Antibody Fv variants against a cytochrome c domain-containing protein

The target is a cytochrome c domain-containing protein from Pseudomonadota. Its site consists mostly of loops, with adjoining helices that carry both acidic and basic side chains.

Target sequence: MKIFAVSRMAGMLLLGAAGACWAGEPDSQLLEKGKVLFTTEAVPACAICHALKDAGAVGEIGPDLDELKPDAERIKKVLHEGMGAMPSFADTLDEEAMDAIAAYVVHATGGGQ

Starting Fv: VH: QVQLQESGPGLVKPSETLSLTCTVSGFSLRSPFVHWVRQAPGKGLEWLGVIISERQTYYNTPFTSRLTISVDTSKNQFSLKLSSVTAADTAVYYCARSKHNKFDHWGQGTLVTVSS VL: EIVLTQSPDFQSVTPKEKVTITCRASQSVNGPLHWYQQKPDQSPKLLIKHANLLASGIPSRFSGSGSGTDFTLTINSLEAEDAATYYCQQLGFFPYTFGQGTKLEIK

Predicted starting complex, target first:
């Protein structure tokens, strides 16, 4: 084992590139997916109805998410079931997409407080 | 300068149709919703319904057969029609704007009395 | 339908006292619960948004708390101008509903 340990071979660690330094973390990729879904790819896009500063969203119909600071459980429940004027996304978003949106909103707002 | 103003007849006979107008200004009708709420004399607030889009409305359950809410965006006017009224429909009628899912502006209200 | 039950229905209070009003929901309302103040012959005025945030222009003696099914409005040093009826409201589920109201009077 080299003290400068060039692990290009053992494995699965490296290059997918090094855990901390070289590979994007799953959370980072999840957050990017969530932001794209929030701003453009969800139908309707979340940004049309909601305000969220990180996304540049200025929607006035639904809650201001920077103000509400919802937790992930709350966000996913609403995405599945709808709430008031907000439609259900159960027929158009899969579970991975809902996880991404929830993770992004929690990260962007500091939600769960 | 957000303003909402209710108008219409103050007296309506039983079995007739109550008809009110809410004239609005100071905001775009494309985003915020306008709701109707009523309050019988000495009683609490009762949500009646909302119009979300040109043809999408939600009504409180007791009113689904009698209530029509509509909008004329060219006049900045919302309308309420409640058919087959009785004395139980005597109330102050409010229109209220929802923005970010809360009622932040209310009209002054108009009293409608249902009496022979 | 979500029923909101306020307590008390009525309270006569001395200026400078702390007042607590409760709102209990028949099922969980997470987030969109608001409080309104209505003075005689006036329309309602938004007081507390999202259970715990002061609306614009509302004095800091007002505060709100709670989540799920149990919510509280607190006035930490009652002033004469606070004589009014207070309502909680939920916008989580259609039909939207209000509590029955709590009337505060000054002794």
């Amino acid at each position: 084992m080299k003290i400068f340990a060039v692990s290009r071979m053992a494995g699965m660690l490296l290059l997918g590139a090094a855990g901390a330094c070289w590979a994007g973390e799953p959370d980072s990729q999840l957050l990017e997916k969530g932001k794209v879904l929030f701003t453009t790819e969800a139908v309707p896009a979340c940004a049309i109805c909601h305000a969220l500063k990180d996304a540049g969203a200025v929607g006035e119909i639904g809650p201001d998410l920077d103000e509400l600071k919802p937790d992930a459980e709350r966000i996913k429940k609403v995405l599945h079931e709808g709430m008031g004027a907000m439609p259900s996304f159960a027929d158009t978003l899969d579970e991975e997409a809902m996880d991404a949106i929830a993770a992004y909103v929690v990260h962007a707002t500091g939600g769960g407080q | 300068q957000v303003q909402l103003q209710e108008s219409g007849p103050g007296l309506v006979k039983p079995s007739e149709t109550l008809s009110l107008t809410c004239t609005v200004s100071g905001f775009s009708l494309r985003s915020p919703f306008v709701h109707w709420v009523r309050q019988a004399p000495g009683k609490g607030l009762e949500w009646l319904g909302v119009i979300i889009s040109e043809r999408q409305t939600y009504y409180n359950t007791p009113f689904t057969s009698r209530l029509t809410i509509s909008v004329d965006t060219s006049k900045n006017q919302f309308s309420l029609k409640l058919s087959s009224v009785t004395a139980a429909d005597t109330a102050v009628y409010y229109c209220a704007r929802s923005k970010h899912n809360k009622f932040d502006h209310w009209g002054q209200g108009t009293l409608v009395t249902v009496s022979s | 339908e979500i029923v909101l039950t306020q307590s008390p229905d009525f309270q006569s209070v001395t200026p400078k006292e702390k007042v607590t009003i409760t709102c209990r929901a028949s099922q969980s309302v997470n987030g969109p619960l608001h409080w309104y103040q209505q003075k005689p012959d006036q329309s309602p005025k938004l007081l507390i948004k999202h259970a715990n945030l002061l609306a614009s222009g509302i004095p800091s003696r007002f505060s709100g708390s709670g989540s799920g099914t149990d919510f509280t409005l607190t006035i930490n040093s009652l002033e004469a101008e606070d004589a009014a009826t207070y309502y909680c409201q939920q916008l989580g589920f259609f039909p939207y509903t209000f509590g029955q109201g709590t009337k505060l009077e000054i002794k």

All structures and binding outcomes here are computer predictions, not measurements. Binder residues are marked VH or VL, and numbering runs sequentially along each chain.

The first step, VH S31→R, is predicted to bind more weakly than the start. The serine lies at the fringe of target E60 and I61. Arginine may be too large there, but the variant has no reliable modelled pose to confirm this.

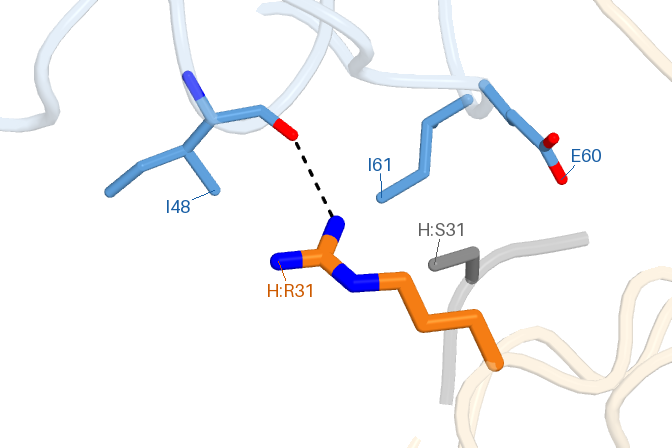
VH S31→R near target I48, E60 and I61, with the old side chain gray, the new one orange and target residues blue. In every panel, a dashed line is a polar contact in that particular model; the text goes by what most predictions agree on, which may be fewer bonds.

VL F94→I also weakens predicted binding. The phenylalanine rests against target G84 and A85. The variant cannot be placed with confidence, though a branched side chain plausibly covers these small residues less well than a flat ring.

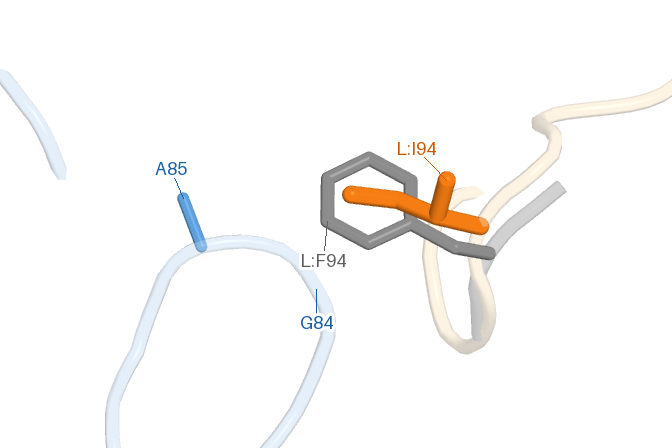
VL F94→I beside target G84 and A85.

With VH F33→M, the Fv is predicted to bind more tightly and becomes the best design so far. Both residues pack against target I61, so the gain may come from flexible methionine fitting the branched isoleucine better than a rigid ring does.

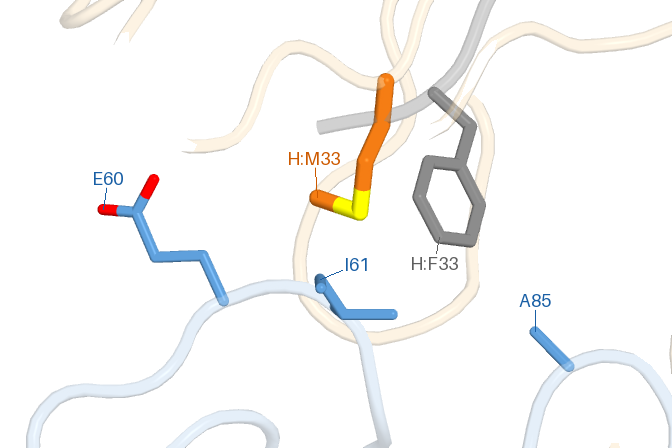
VH F33→M with target E60, I61 and A85.

The next step combines VH I52→P with VL N30→S, F94→Y and Y96→L, and predicted binding is far weaker. Beforehand, VH I52 touches target I61, VL N30 touches target K77, and VL F94 covers target G84 and A85, which VL Y96 grazes. No dependable pose emerges afterward, and the loss cannot be assigned to any one substitution.

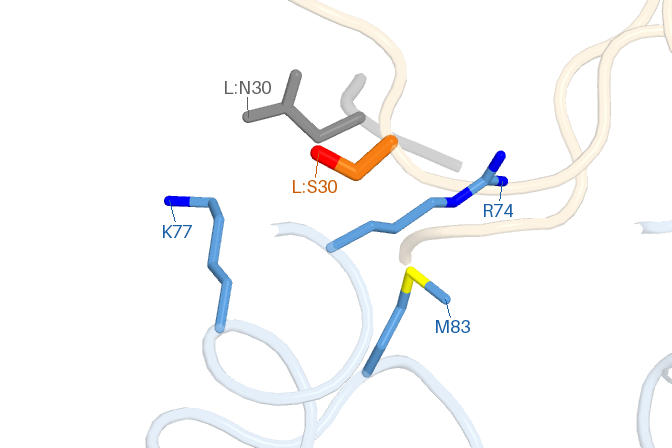
VL N30→S, one of the combined substitutions, with target R74, K77 and M83.

VH H100→N is predicted to bind far more weakly. The histidine lies against target E60, P63 and D64, pairs its backbone with that of E60, and hydrogen bonds to the backbone of target G62. The variant's placement is uncertain, but the smaller asparagine probably cannot reproduce this mix of packing and hydrogen bonding.

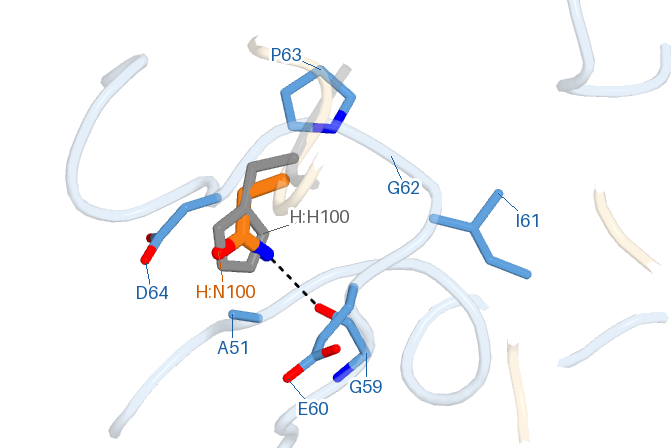
VH H100→N with target A51 and the loop from G59 to D64.

VL F93→N leaves predicted binding about the same and is not kept. The phenylalanine has no lasting target contact and the asparagine only brushes target M83 and G84, suggesting that neither contributes much.

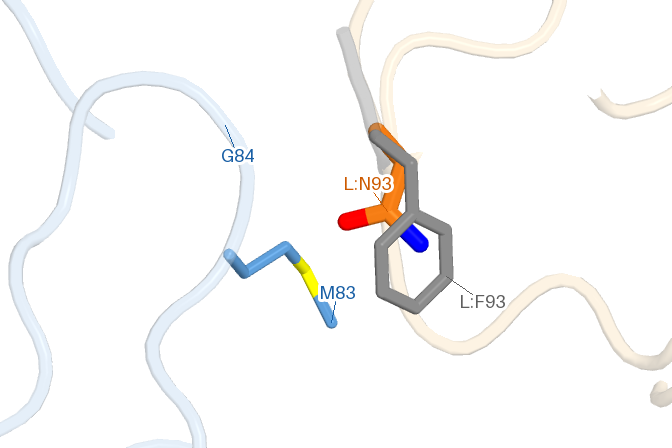
VL F93→N near target M83 and G84.

VL N30→D tightens predicted binding and joins VH M33 in the best design so far. Aspartate keeps the asparagine's packing against target K77 and adds a salt bridge to it. Since the side chains are nearly the same shape, the negative charge is the likely source of the gain.

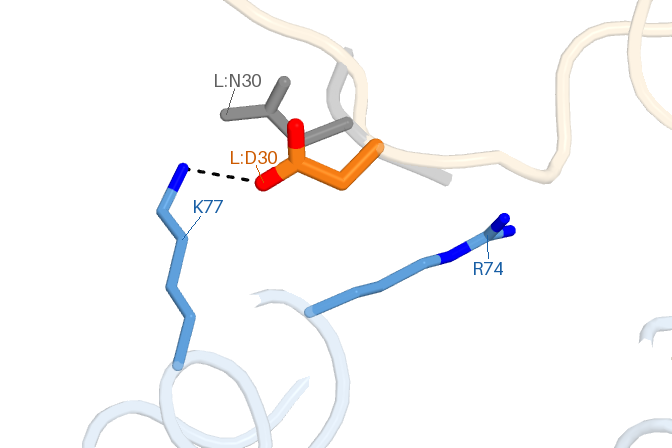
VL N30→D with target R74 and K77.

At the same position, VL D30→S is predicted to bind more weakly, so aspartate stays. Serine still touches target K77 and its backbone hydrogen bonds to target R74, while VL H50 gains packing and a hydrogen bond with target E67. These additions apparently do not repay the lost salt bridge.

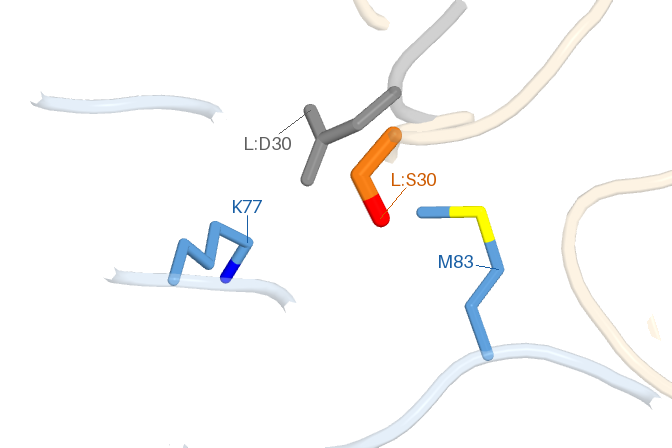
VL D30→S with target K77 and M83.

VH H100→R gives far weaker predicted binding. Arginine keeps the backbone pairing with target E60, forms a salt bridge with target D64, and hydrogen bonds to the target backbone at V58 and G59 instead of G62. Elsewhere, VH S31 loses its packing against target I61. The contacts do not explain so large a drop, although a long side chain may be costly to accommodate where a compact ring fits.

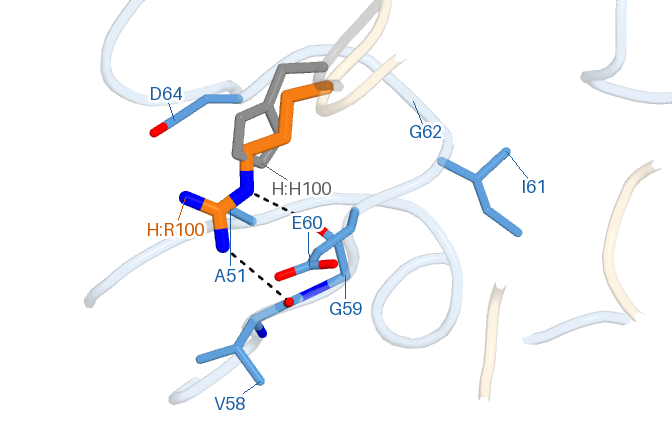
VH H100→R with target A51, V58, G59, E60, G62 and D64.

Combining VH H100→Y with VL P32→I, F94→N and Y96→F yields an Fv predicted to bind far more weakly. The step alters the histidine on the target E60 loop, the proline against target M83, and the rings near target G84 and A85, and it leaves no trustworthy pose. The earlier VH H100 variants make that position a suspect, but its share is not isolated.

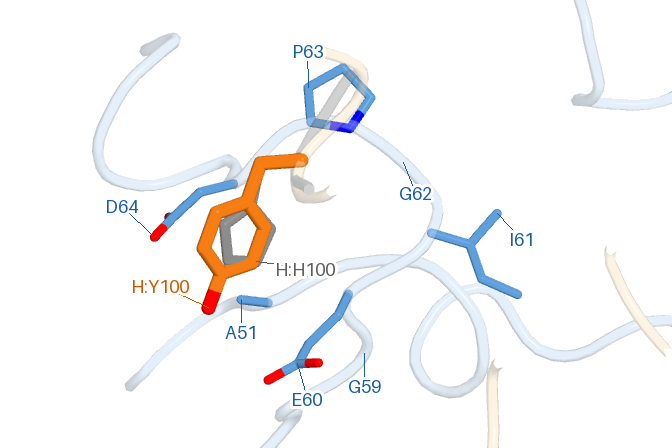
VH H100→Y, one of the combined substitutions, with target A51 and G59 to D64.

VL F94→I, now made alongside VH M33 and VL D30, is again predicted to bind more weakly. This time the model shows isoleucine touching target G84 but missing A85, which supports the idea that it covers less of this loop than the ring.

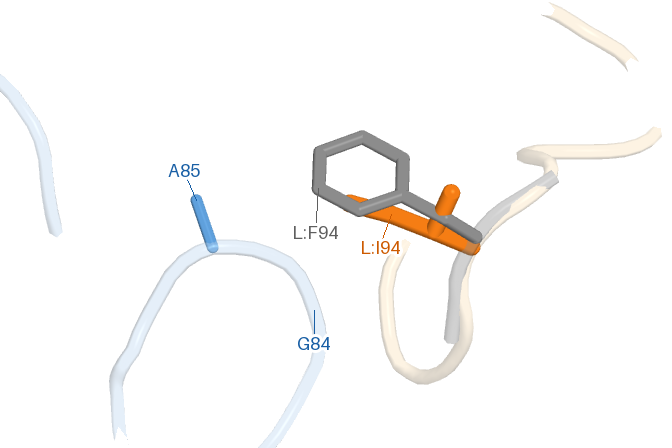
VL F94→I against target G84 and A85.

Predicted binding is essentially unchanged by VL P32→L, and proline is retained. Either residue packs against target M83. New contacts from VH I52 to target I61 and from VL F93 to target M83 bring no evident benefit.

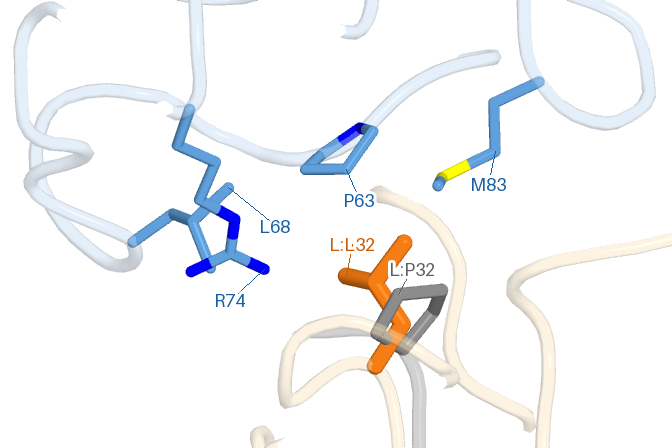
VL P32→L with target P63, L68, R74 and M83.

VH N101→L is predicted to bind more tightly and is carried forward. Asparagine touches only target P63, whereas leucine spans G62 and P63, a stretch with no polar side chains that probably suits a nonpolar partner. VH I52, Y58 and H100 also gain packing against target I61, A85 and A51 respectively, while VL P32 loses its contact with target M83.

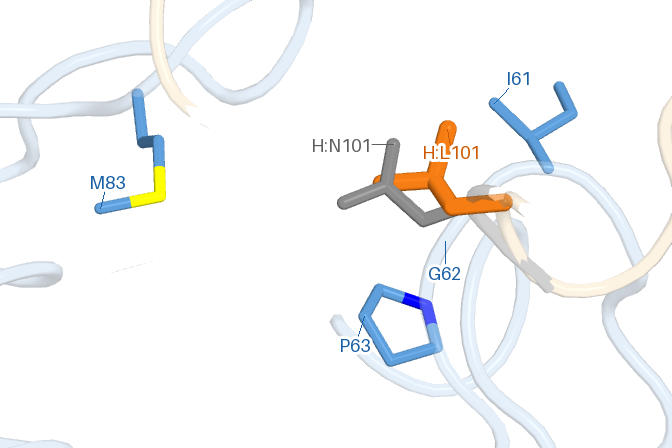
VH N101→L with target I61, G62, P63 and M83.

VH S31→N makes no appreciable difference to predicted binding and is set aside. Asparagine sits against target I61 as serine does, adding no hydrogen bond, and VH I52 loses its contact with that isoleucine.

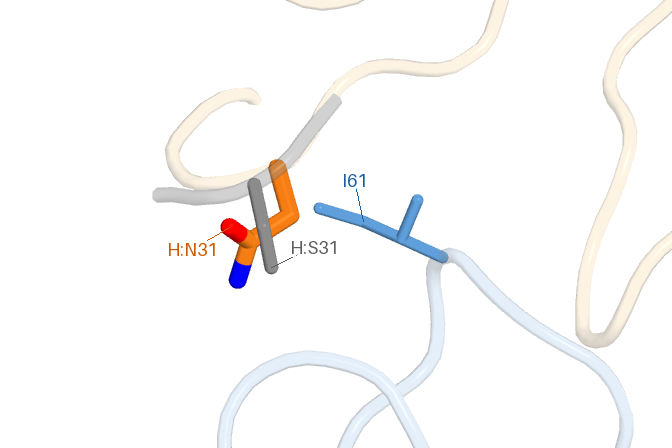
VH S31→N beside target I61.

The next step combines VH R30→S, S31→N and P32→H with VL F94→D, and the Fv is predicted to bind more tightly, becoming the best design so far. The pose shifts. VH N31 now packs against target E60 and hydrogen bonds to its side chain and backbone. VH H32 also packs against and hydrogen bonds to that glutamate, and VH S30 grazes target I61, where the former proline and arginine had no stable contact.

On the other loop, VL D94 trades the ring's packing against target G84 and A85 for contact with M83 and a hydrogen bond to the G84 backbone. VH M33 and I52 now reach target A85, and VH Y58 moves to target G84. The new hydrogen bonds plausibly drive the gain, but no single substitution can be credited. VH S31→N is neutral alone, so any benefit from it seems to depend on its companions.

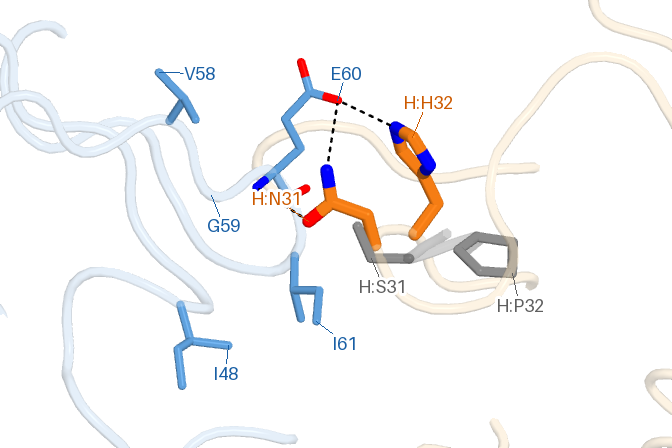
VH S31→N and P32→H with target I48 and V58 to I61.

VH M33→A weakens predicted binding, and methionine remains. Methionine spans target I61 and A85, whereas alanine scarcely reaches I61. VH N31 also loses its hydrogen bond to the target E60 backbone, and VL D94 its packing against target M83. With phenylalanine also inferior, this position appears to need both reach and flexibility.

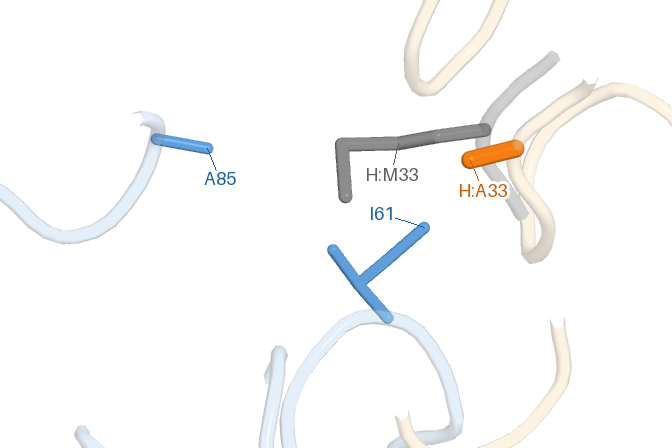
VH M33→A with target I61 and A85.

VH R55→D is predicted to bind about as tightly as the best design so far and is not adopted. Neither residue keeps a contact with the target, which probably explains why reversing the charge matters so little.

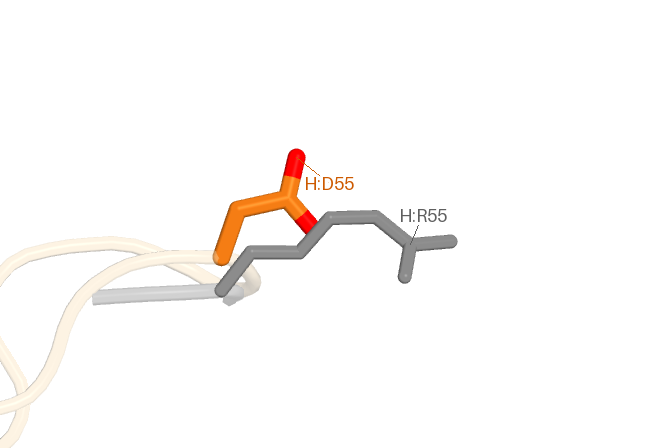
VH R55→D, with no target residue near enough to be drawn.

The best design overall carries VH R30→S, S31→N, P32→H, F33→M and N101→L, with VL N30→D and F94→D. It is predicted to bind far more tightly than the start, and its interface is modelled with confidence.

Final Fv: VH: QVQLQESGPGLVKPSETLSLTCTVSGFSLSNHMVHWVRQAPGKGLEWLGVIISERQTYYNTPFTSRLTISVDTSKNQFSLKLSSVTAADTAVYYCARSKHLKFDHWGQGTLVTVSS VL: EIVLTQSPDFQSVTPKEKVTITCRASQSVDGPLHWYQQKPDQSPKLLIKHANLLASGIPSRFSGSGSGTDFTLTINSLEAEDAATYYCQQLGFDPYTFGQGTKLEIK

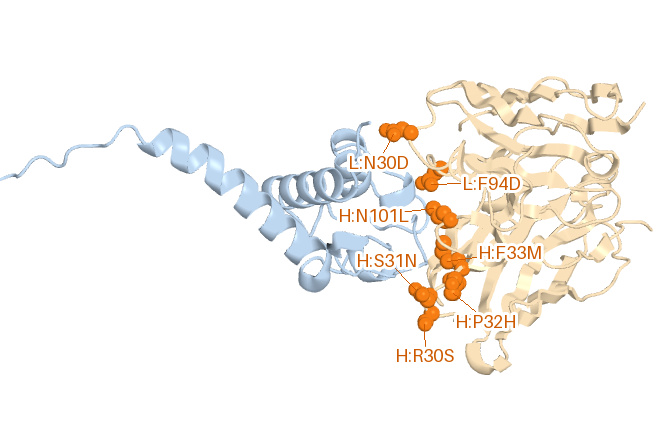
The final complex, with the target pale blue, the binder pale orange and side chains that differ from the start as orange spheres.

The predictions favor a binder built around the target loop from E60 to D64. Histidine at VH 100 anchors it, with a flexible nonpolar methionine at VH 33 against target I61 and A85, and leucine at VH 101 over target G62 and P63. Target E60 takes a salt bridge from VH K99 and hydrogen bonds from VH N31 and H32. The latter pair and VL D94, which bonds to the target G84 backbone, are supported only as a group together with VH S30.

Along the helices, VH K102 and VL K49 form salt bridges with target E67, and VL H50 hydrogen bonds to it, though none of these is varied. Aspartate is favored at VL 30, near the basic target residues R74 and K77. In the final pose, however, it contacts R74, lacks the K77 salt bridge and lies close to the like charge of target D71.

The predictions disfavor replacing VH H100, placing arginine at VH 31, phenylalanine or alanine at VH 33, serine at VL 30 or isoleucine at VL 94. The single substitutions tried at VH 55, VL 32 and VL 93 offer no predicted advantage.